A threonine on an exposed strand, flanked by leucines, lay at the centre of the binding site. The target was a fluoroacetyl-CoA-specific thioesterase-like domain-containing protein from Bacteroidia, and the binder was a 124-residue nanobody.

Target sequence: MTTNLLEEGLRLTLEKRVEPEDLASTLETSSVQALSTSSLILIIEKAVANLIGPYLKEDEETVSTAINIKHFKPVGLGHKVRCIVHLKYIENKKLFFDIAIFNENHEELAIGAHSRYIINKNSFDASLK

Starting nanobody: QWQLVESGGGLVQAGGSLRLSCTASGRNSRKLSIGWYRQTAGNEREWVAYIDSRGDLLYADSVKGRFTISRDNAKNTVYLQMNSLKPEDTAVYYCAAGYVGLSFIILNPPLKSWGQGTPVTVSS

Backbone model:
Amino acid sequence: MTTNLLEEGLRLTLEKRVEPEDLASTLETSSVQALSTSSLILIIEKAVANLIGPYLKEDEETVSTAINIKHFKPVGLGHKVRCIVHLKYIENKKLFFDIAIFNENHEELAIGAHSRYIINKNSFDASLK
Amino acid sequence: QWQLVESGGGLVQAGGSLRLSCTASGRNSRKLSIGWYRQTAGNEREWVAYIDSRGDLLYADSVKGRFTISRDNAKNTVYLQMNSLKPEDTAVYYCAAGYVGLSFIILNPPLKSWGQGTPVTVSS
């Protein structure tokens, strides 16, 4: 990344080792000992937050508006996953990301799409009272 | 949202020691995880060490046993103590931040997440 602007084309790769707390069995969404979809969503959101956070203004934040994930292959405890997020499209305050998830062996684990909306943090928090 | 400032670089003889500092400021800066990276001329930045907001840490194989990363939460500062320095440790050292724990590594931090860098020269 060589730009100082929040612009289309930004990308980031976040690597995470699968830990016991990430498993579907631990989170009680299934008995299988594989990385849960809810944990994968957290990984995706962290990757996006770390990609765009440095570019947001002091009073700005983003909230999620949609997420879509398709799984191809499971991954278990102790293995690493790499989540690649790519800011594909900006329309006003809407941000759209392409998501690709791989293991250390470059095998595709999942793909997805994610969208977020830029908000004023103070206004947003006030609206939740 | 955050800013990072490195300091502590300089010239040192092989076998010597230096302590680098990375001070974070700005909103939510106390929750940041901090990684140290280094860059030699003509090469890509190489990850060196990582510490998360809880104090859990990880080192690259090339520096294990010689470098120690630590955190002073009161000063919002991460230190890299570099002992037994070798000429091959000569590089510009950068810190970079994110909102991730130990099991998370940002492989290519965005430009705005970096500090300005602090040069280290280890003479033979």

All structures and outcomes here were predicted by computation, and none was tested in the laboratory. Residues are numbered sequentially along each chain, not by an antibody scheme.

In the starting design, the first running best, the binder's CDR3 loop ran alongside that strand. Its L107 and I105 formed backbone hydrogen bonds with the central threonine, target T13, and with target E15, respectively. Around this pairing, binder F104, I106 and P110 covered a leucine-rich surface shared by the strand and a neighbouring helix.

The first candidate combined I105N and I106H. Binder I105 had paired with target E15, while I106 had rested against target L12, L14 and N50. The predicted outcome was a greatly destabilized complex. No reliable pose emerged. Polar side chains probably suited the leucine surface poorly, although the two effects could not be separated.

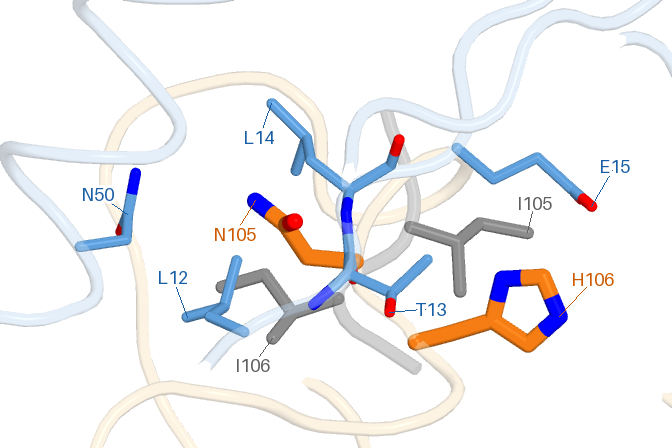
I105N and I106H overlaid on the earlier pose near target L12, L14, E15 and N50, with old side chains gray, new ones orange and target residues blue. The close-ups each come from a single predicted structure, whose polar contacts are dashed; the text goes by what most predictions agree on, which may be fewer bonds.

The next candidate paired N108I with P110V. Binder N108 had touched target L12 and hydrogen-bonded to the T13 backbone, and P110 had nestled against target L12, L51 and Y55. With these edits, computed binding came out weaker than for the running best. The new placement was uncertain. Isoleucine cannot make a side-chain hydrogen bond and valine lacks proline's constraining ring, so either loss may have mattered.

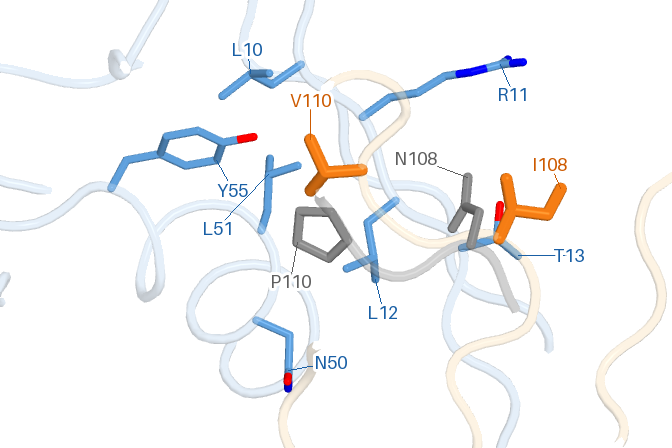
N108I and P110V beside target L12, T13, L51 and Y55.

Consider next I106T alone, at the binder position facing target L12, L14 and N50. It hurt predicted binding and left the pose unsettled. Threonine keeps isoleucine's branched shape but is smaller and more polar, which suggested that this patch preferred a fuller hydrocarbon side chain.

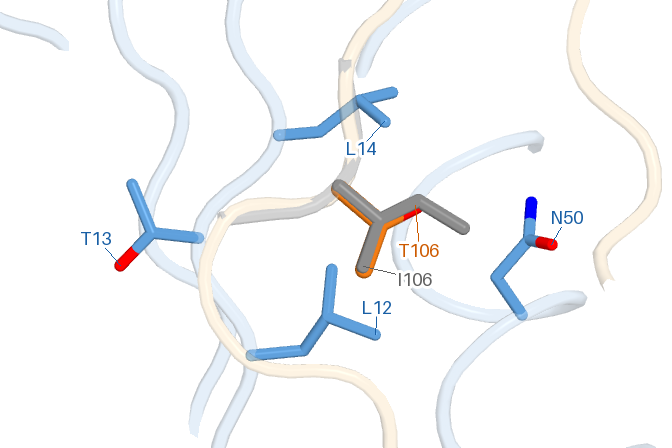
I106T beside target L12, T13, L14 and N50.

L111I changed a CDR3 leucine that had leaned on target T2. With the running best as the baseline, modelled affinity stayed about level, and the edit was not kept. Isoleucine still reached T2, and binder S103 gained contact with target K16. One aliphatic side chain apparently served as well as another here.

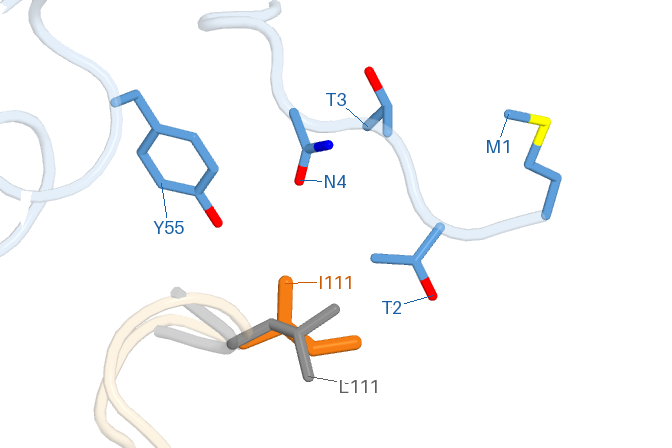
L111I near target T2, N4 and Y55.

N108Q and P110F returned to the binder asparagine that had bonded to target T13 and the proline that had met target L12, L51 and Y55. The computed outcome was a far less stable complex. No dependable arrangement was found. Glutamine may have overreached the hydrogen bond, or phenylalanine may have been too bulky for the proline's place.

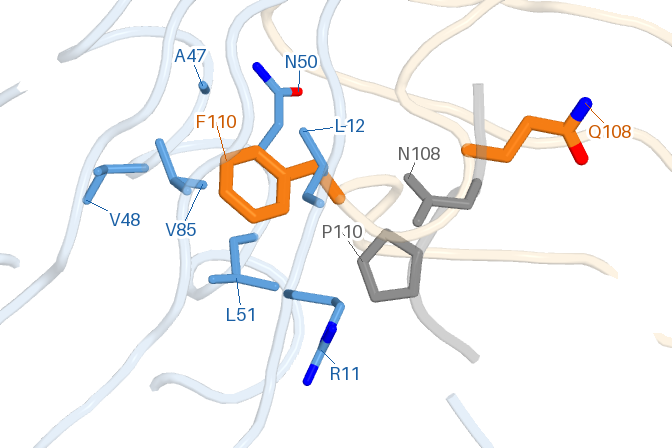
N108Q and P110F overlaid on the earlier pose near target R11, L12, N50 and L51.

Another candidate joined F104P to I106S. Binder F104 had lain among target L14, K16, I43 and K46, sharing L14 with binder I106. Predicted binding came out much weaker than for the running best. The new contacts could not be assigned, but both edits removed hydrophobic bulk, and proline might also have distorted the adjoining backbone pairing.

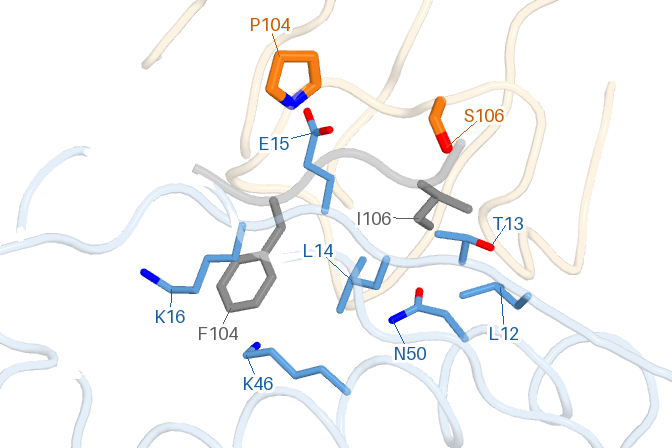
F104P and I106S overlaid on the earlier pose near target L12, L14, K16 and K46.

Now take L111F, which put a ring in place of the binder leucine touching target T2. It made little difference to expected binding and was set aside. Phenylalanine reached target N4 as well as T2, so extra contact near the target's N-terminus seemed to be worth little.

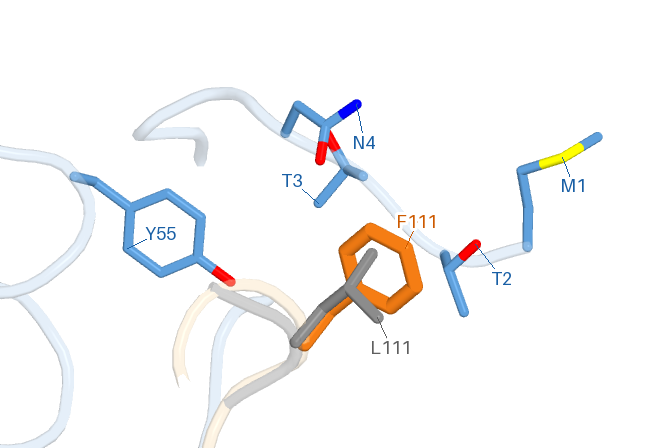
L111F near target T2, N4 and Y55.

F104D replaced the binder ring lying against target L14, K16, I43 and K46 with a carboxylate. Relative to the running best, it lowered predicted affinity, and the binding geometry became unclear. Although lysines might be expected to welcome an acid, their long hydrocarbon stems probably joined L14 and I43 in forming a surface better suited to a nonpolar ring.

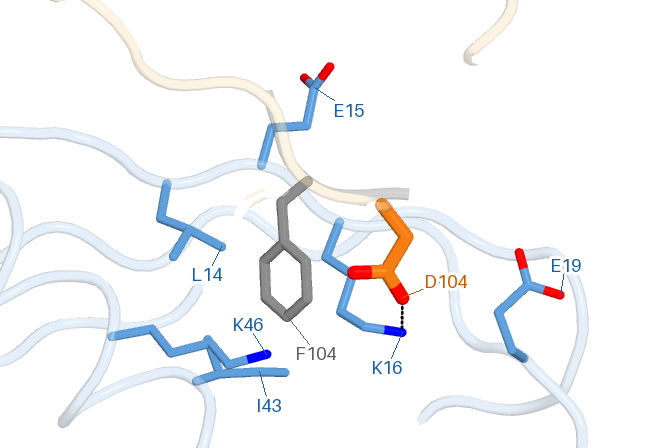
F104D among target L14, K16, I43 and K46.

I105G and L111G removed the side chains of the binder residues that had paired with target E15 and touched target T2. The modelled outcome was a destabilized complex, with no trustworthy pose. Glycine can still form backbone hydrogen bonds, but its flexibility may have made the loop harder to hold in shape.

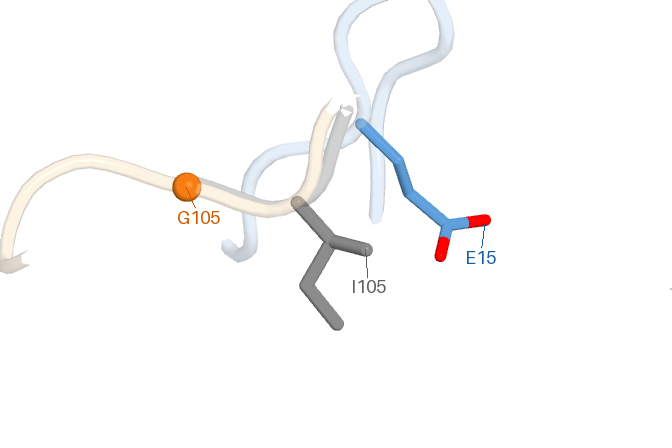
I105G beside target E15.

N108S came together with P109I. Binder N108 had contacted target L12 and the T13 backbone, whereas P109 had no consistent partner. With this pair, computed binding came out stronger than for the running best, and both edits were carried forward.

Binder S108 paired backbone to backbone with target T13 and also hydrogen-bonded to that residue's backbone and side chain, while I109 only grazed target R11 and L12. Binder P110 shifted from target L12 and Y55 to L10 and R11, binder S103 gained a hydrogen bond to target E19, and binder K112 lost contact with target P54. A short polar side chain, the removal of a proline, or both may have let the strand pairing extend.

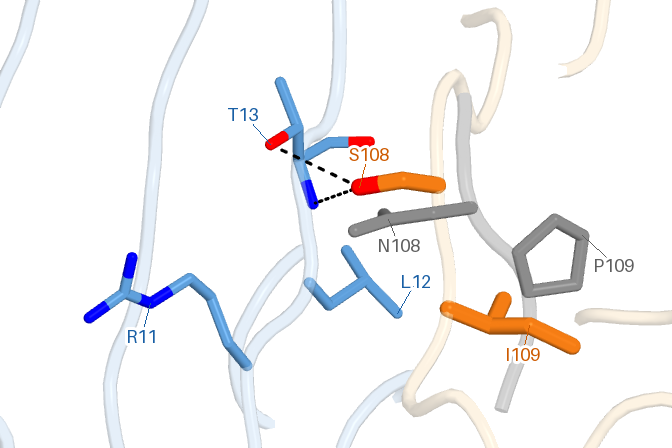
N108S and P109I beside target R11, L12 and T13.

Consider then I105G with S108R, at binder positions now bonded to target E15 and T13. The pair badly hurt predicted binding. No clear pose remained. Arginine may have been too large for the serine's place, and glycine may have loosened the strand.

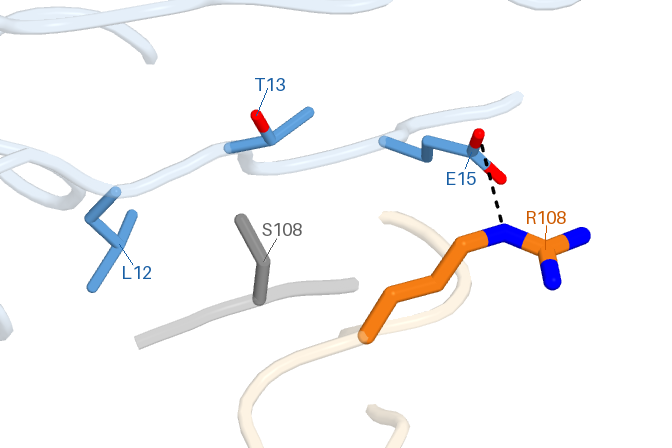
S108R near target L12, T13 and E15.

I105G was also tried alone, at the binder's backbone link to target E15. Against the running best, it sharply lowered modelled affinity, and the nanobody could not be placed reliably. This edit could therefore have accounted for the preceding loss without the arginine. Although I105 bonded through its backbone, its β-branched side chain probably favored the extended shape that pairing requires.

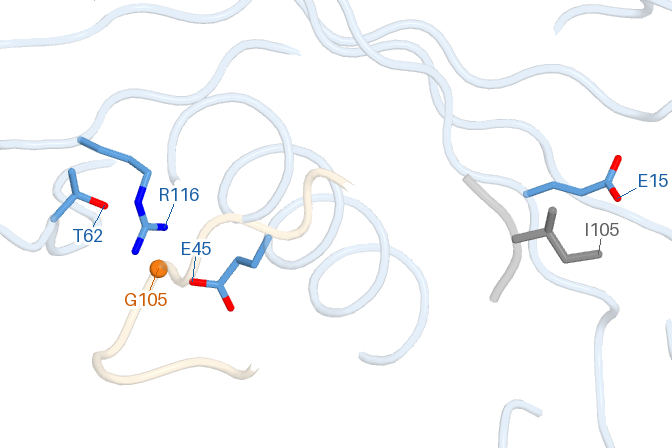
I105G overlaid on the earlier pose, with target E15, E45, T62 and R116.

Y99R altered a CDR3 residue whose backbone had hydrogen-bonded to target N50. The predicted outcome was a more stable complex, and this candidate became the running best. Arginine kept the same bond and added no other, so the contacts did not explain the gain.

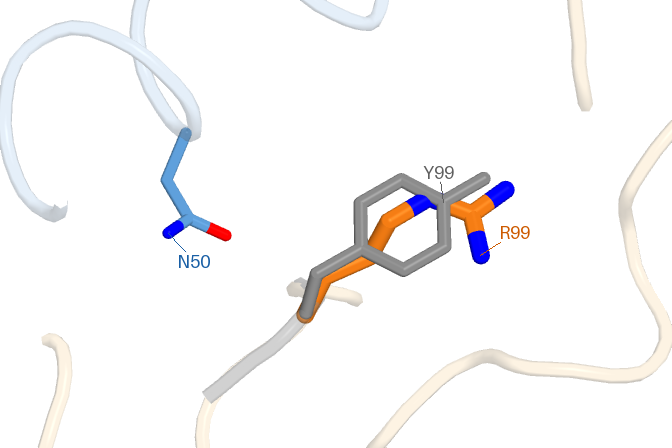
Y99R beside target N50.

F104W and S108G changed the binder ring seated on target L14, K16, I43 and K46 and the serine bonded to target T13. Computed binding came out far weaker than for the running best. Tryptophan touched the same residues, while glycine kept the backbone pairing but lost the bond to the T13 side chain. That loss, added flexibility or crowding by the larger ring could each have contributed.

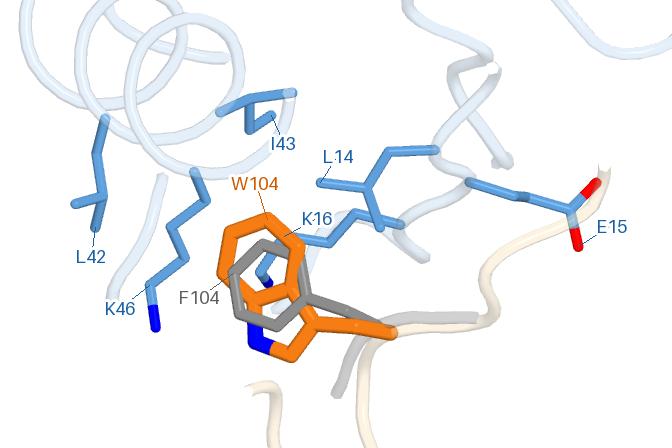
F104W among target L14, K16, I43 and K46.

Now consider L57T with S113G. Binder L57, in CDR2, had made no lasting target contact, and S113, in CDR3, had hydrogen-bonded to target Y55. Together the edits helped predicted binding, and both were kept. T57 likewise found no steady partner and G113 merely brushed Y55, so the contacts offered no explanation, and neither edit could be credited alone.

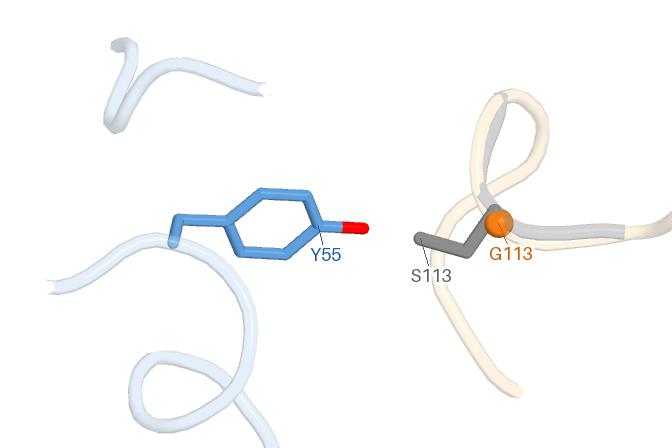
S113G beside target Y55.

The best design overall carried L57T, Y99R, N108S, P109I and S113G. It had a confidently modelled interface and was predicted to bind far better than the start.

Final nanobody: QWQLVESGGGLVQAGGSLRLSCTASGRNSRKLSIGWYRQTAGNEREWVAYIDSRGDTLYADSVKGRFTISRDNAKNTVYLQMNSLKPEDTAVYYCAAGRVGLSFIILSIPLKGWGQGTPVTVSS

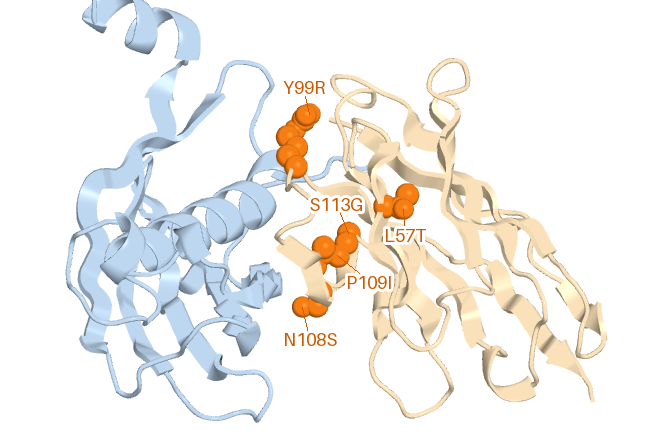
The whole final complex, with the target pale blue, the binder pale orange and the side chains that differ from the start as orange spheres.

For this target, the predictions favored a CDR3 that paired as a strand, with binder I105 against target E15 and binder L107 and S108 against target T13. They favored isoleucine over glycine at binder position 105, and a small hydrogen-bonding serine at 108 together with isoleucine at 109. Nonpolar side chains completed the core: binder F104 on target L14, K16 and K46, binder I106 on target L12 and N50, and binder P110 on target L10, R11 and L51.

At the rim, binder R27 and K112 formed salt bridges with target E58 and E7, respectively, although neither was probed by an edit. Binder position 111 tolerated other hydrophobic residues, while R99 and the T57 and G113 pair were preferred for unclear reasons. The predictions argued against an acid at binder position 104, polar residues at 106, glycine at 105 and, on the less certain evidence of paired edits, larger side chains at 108 and 110.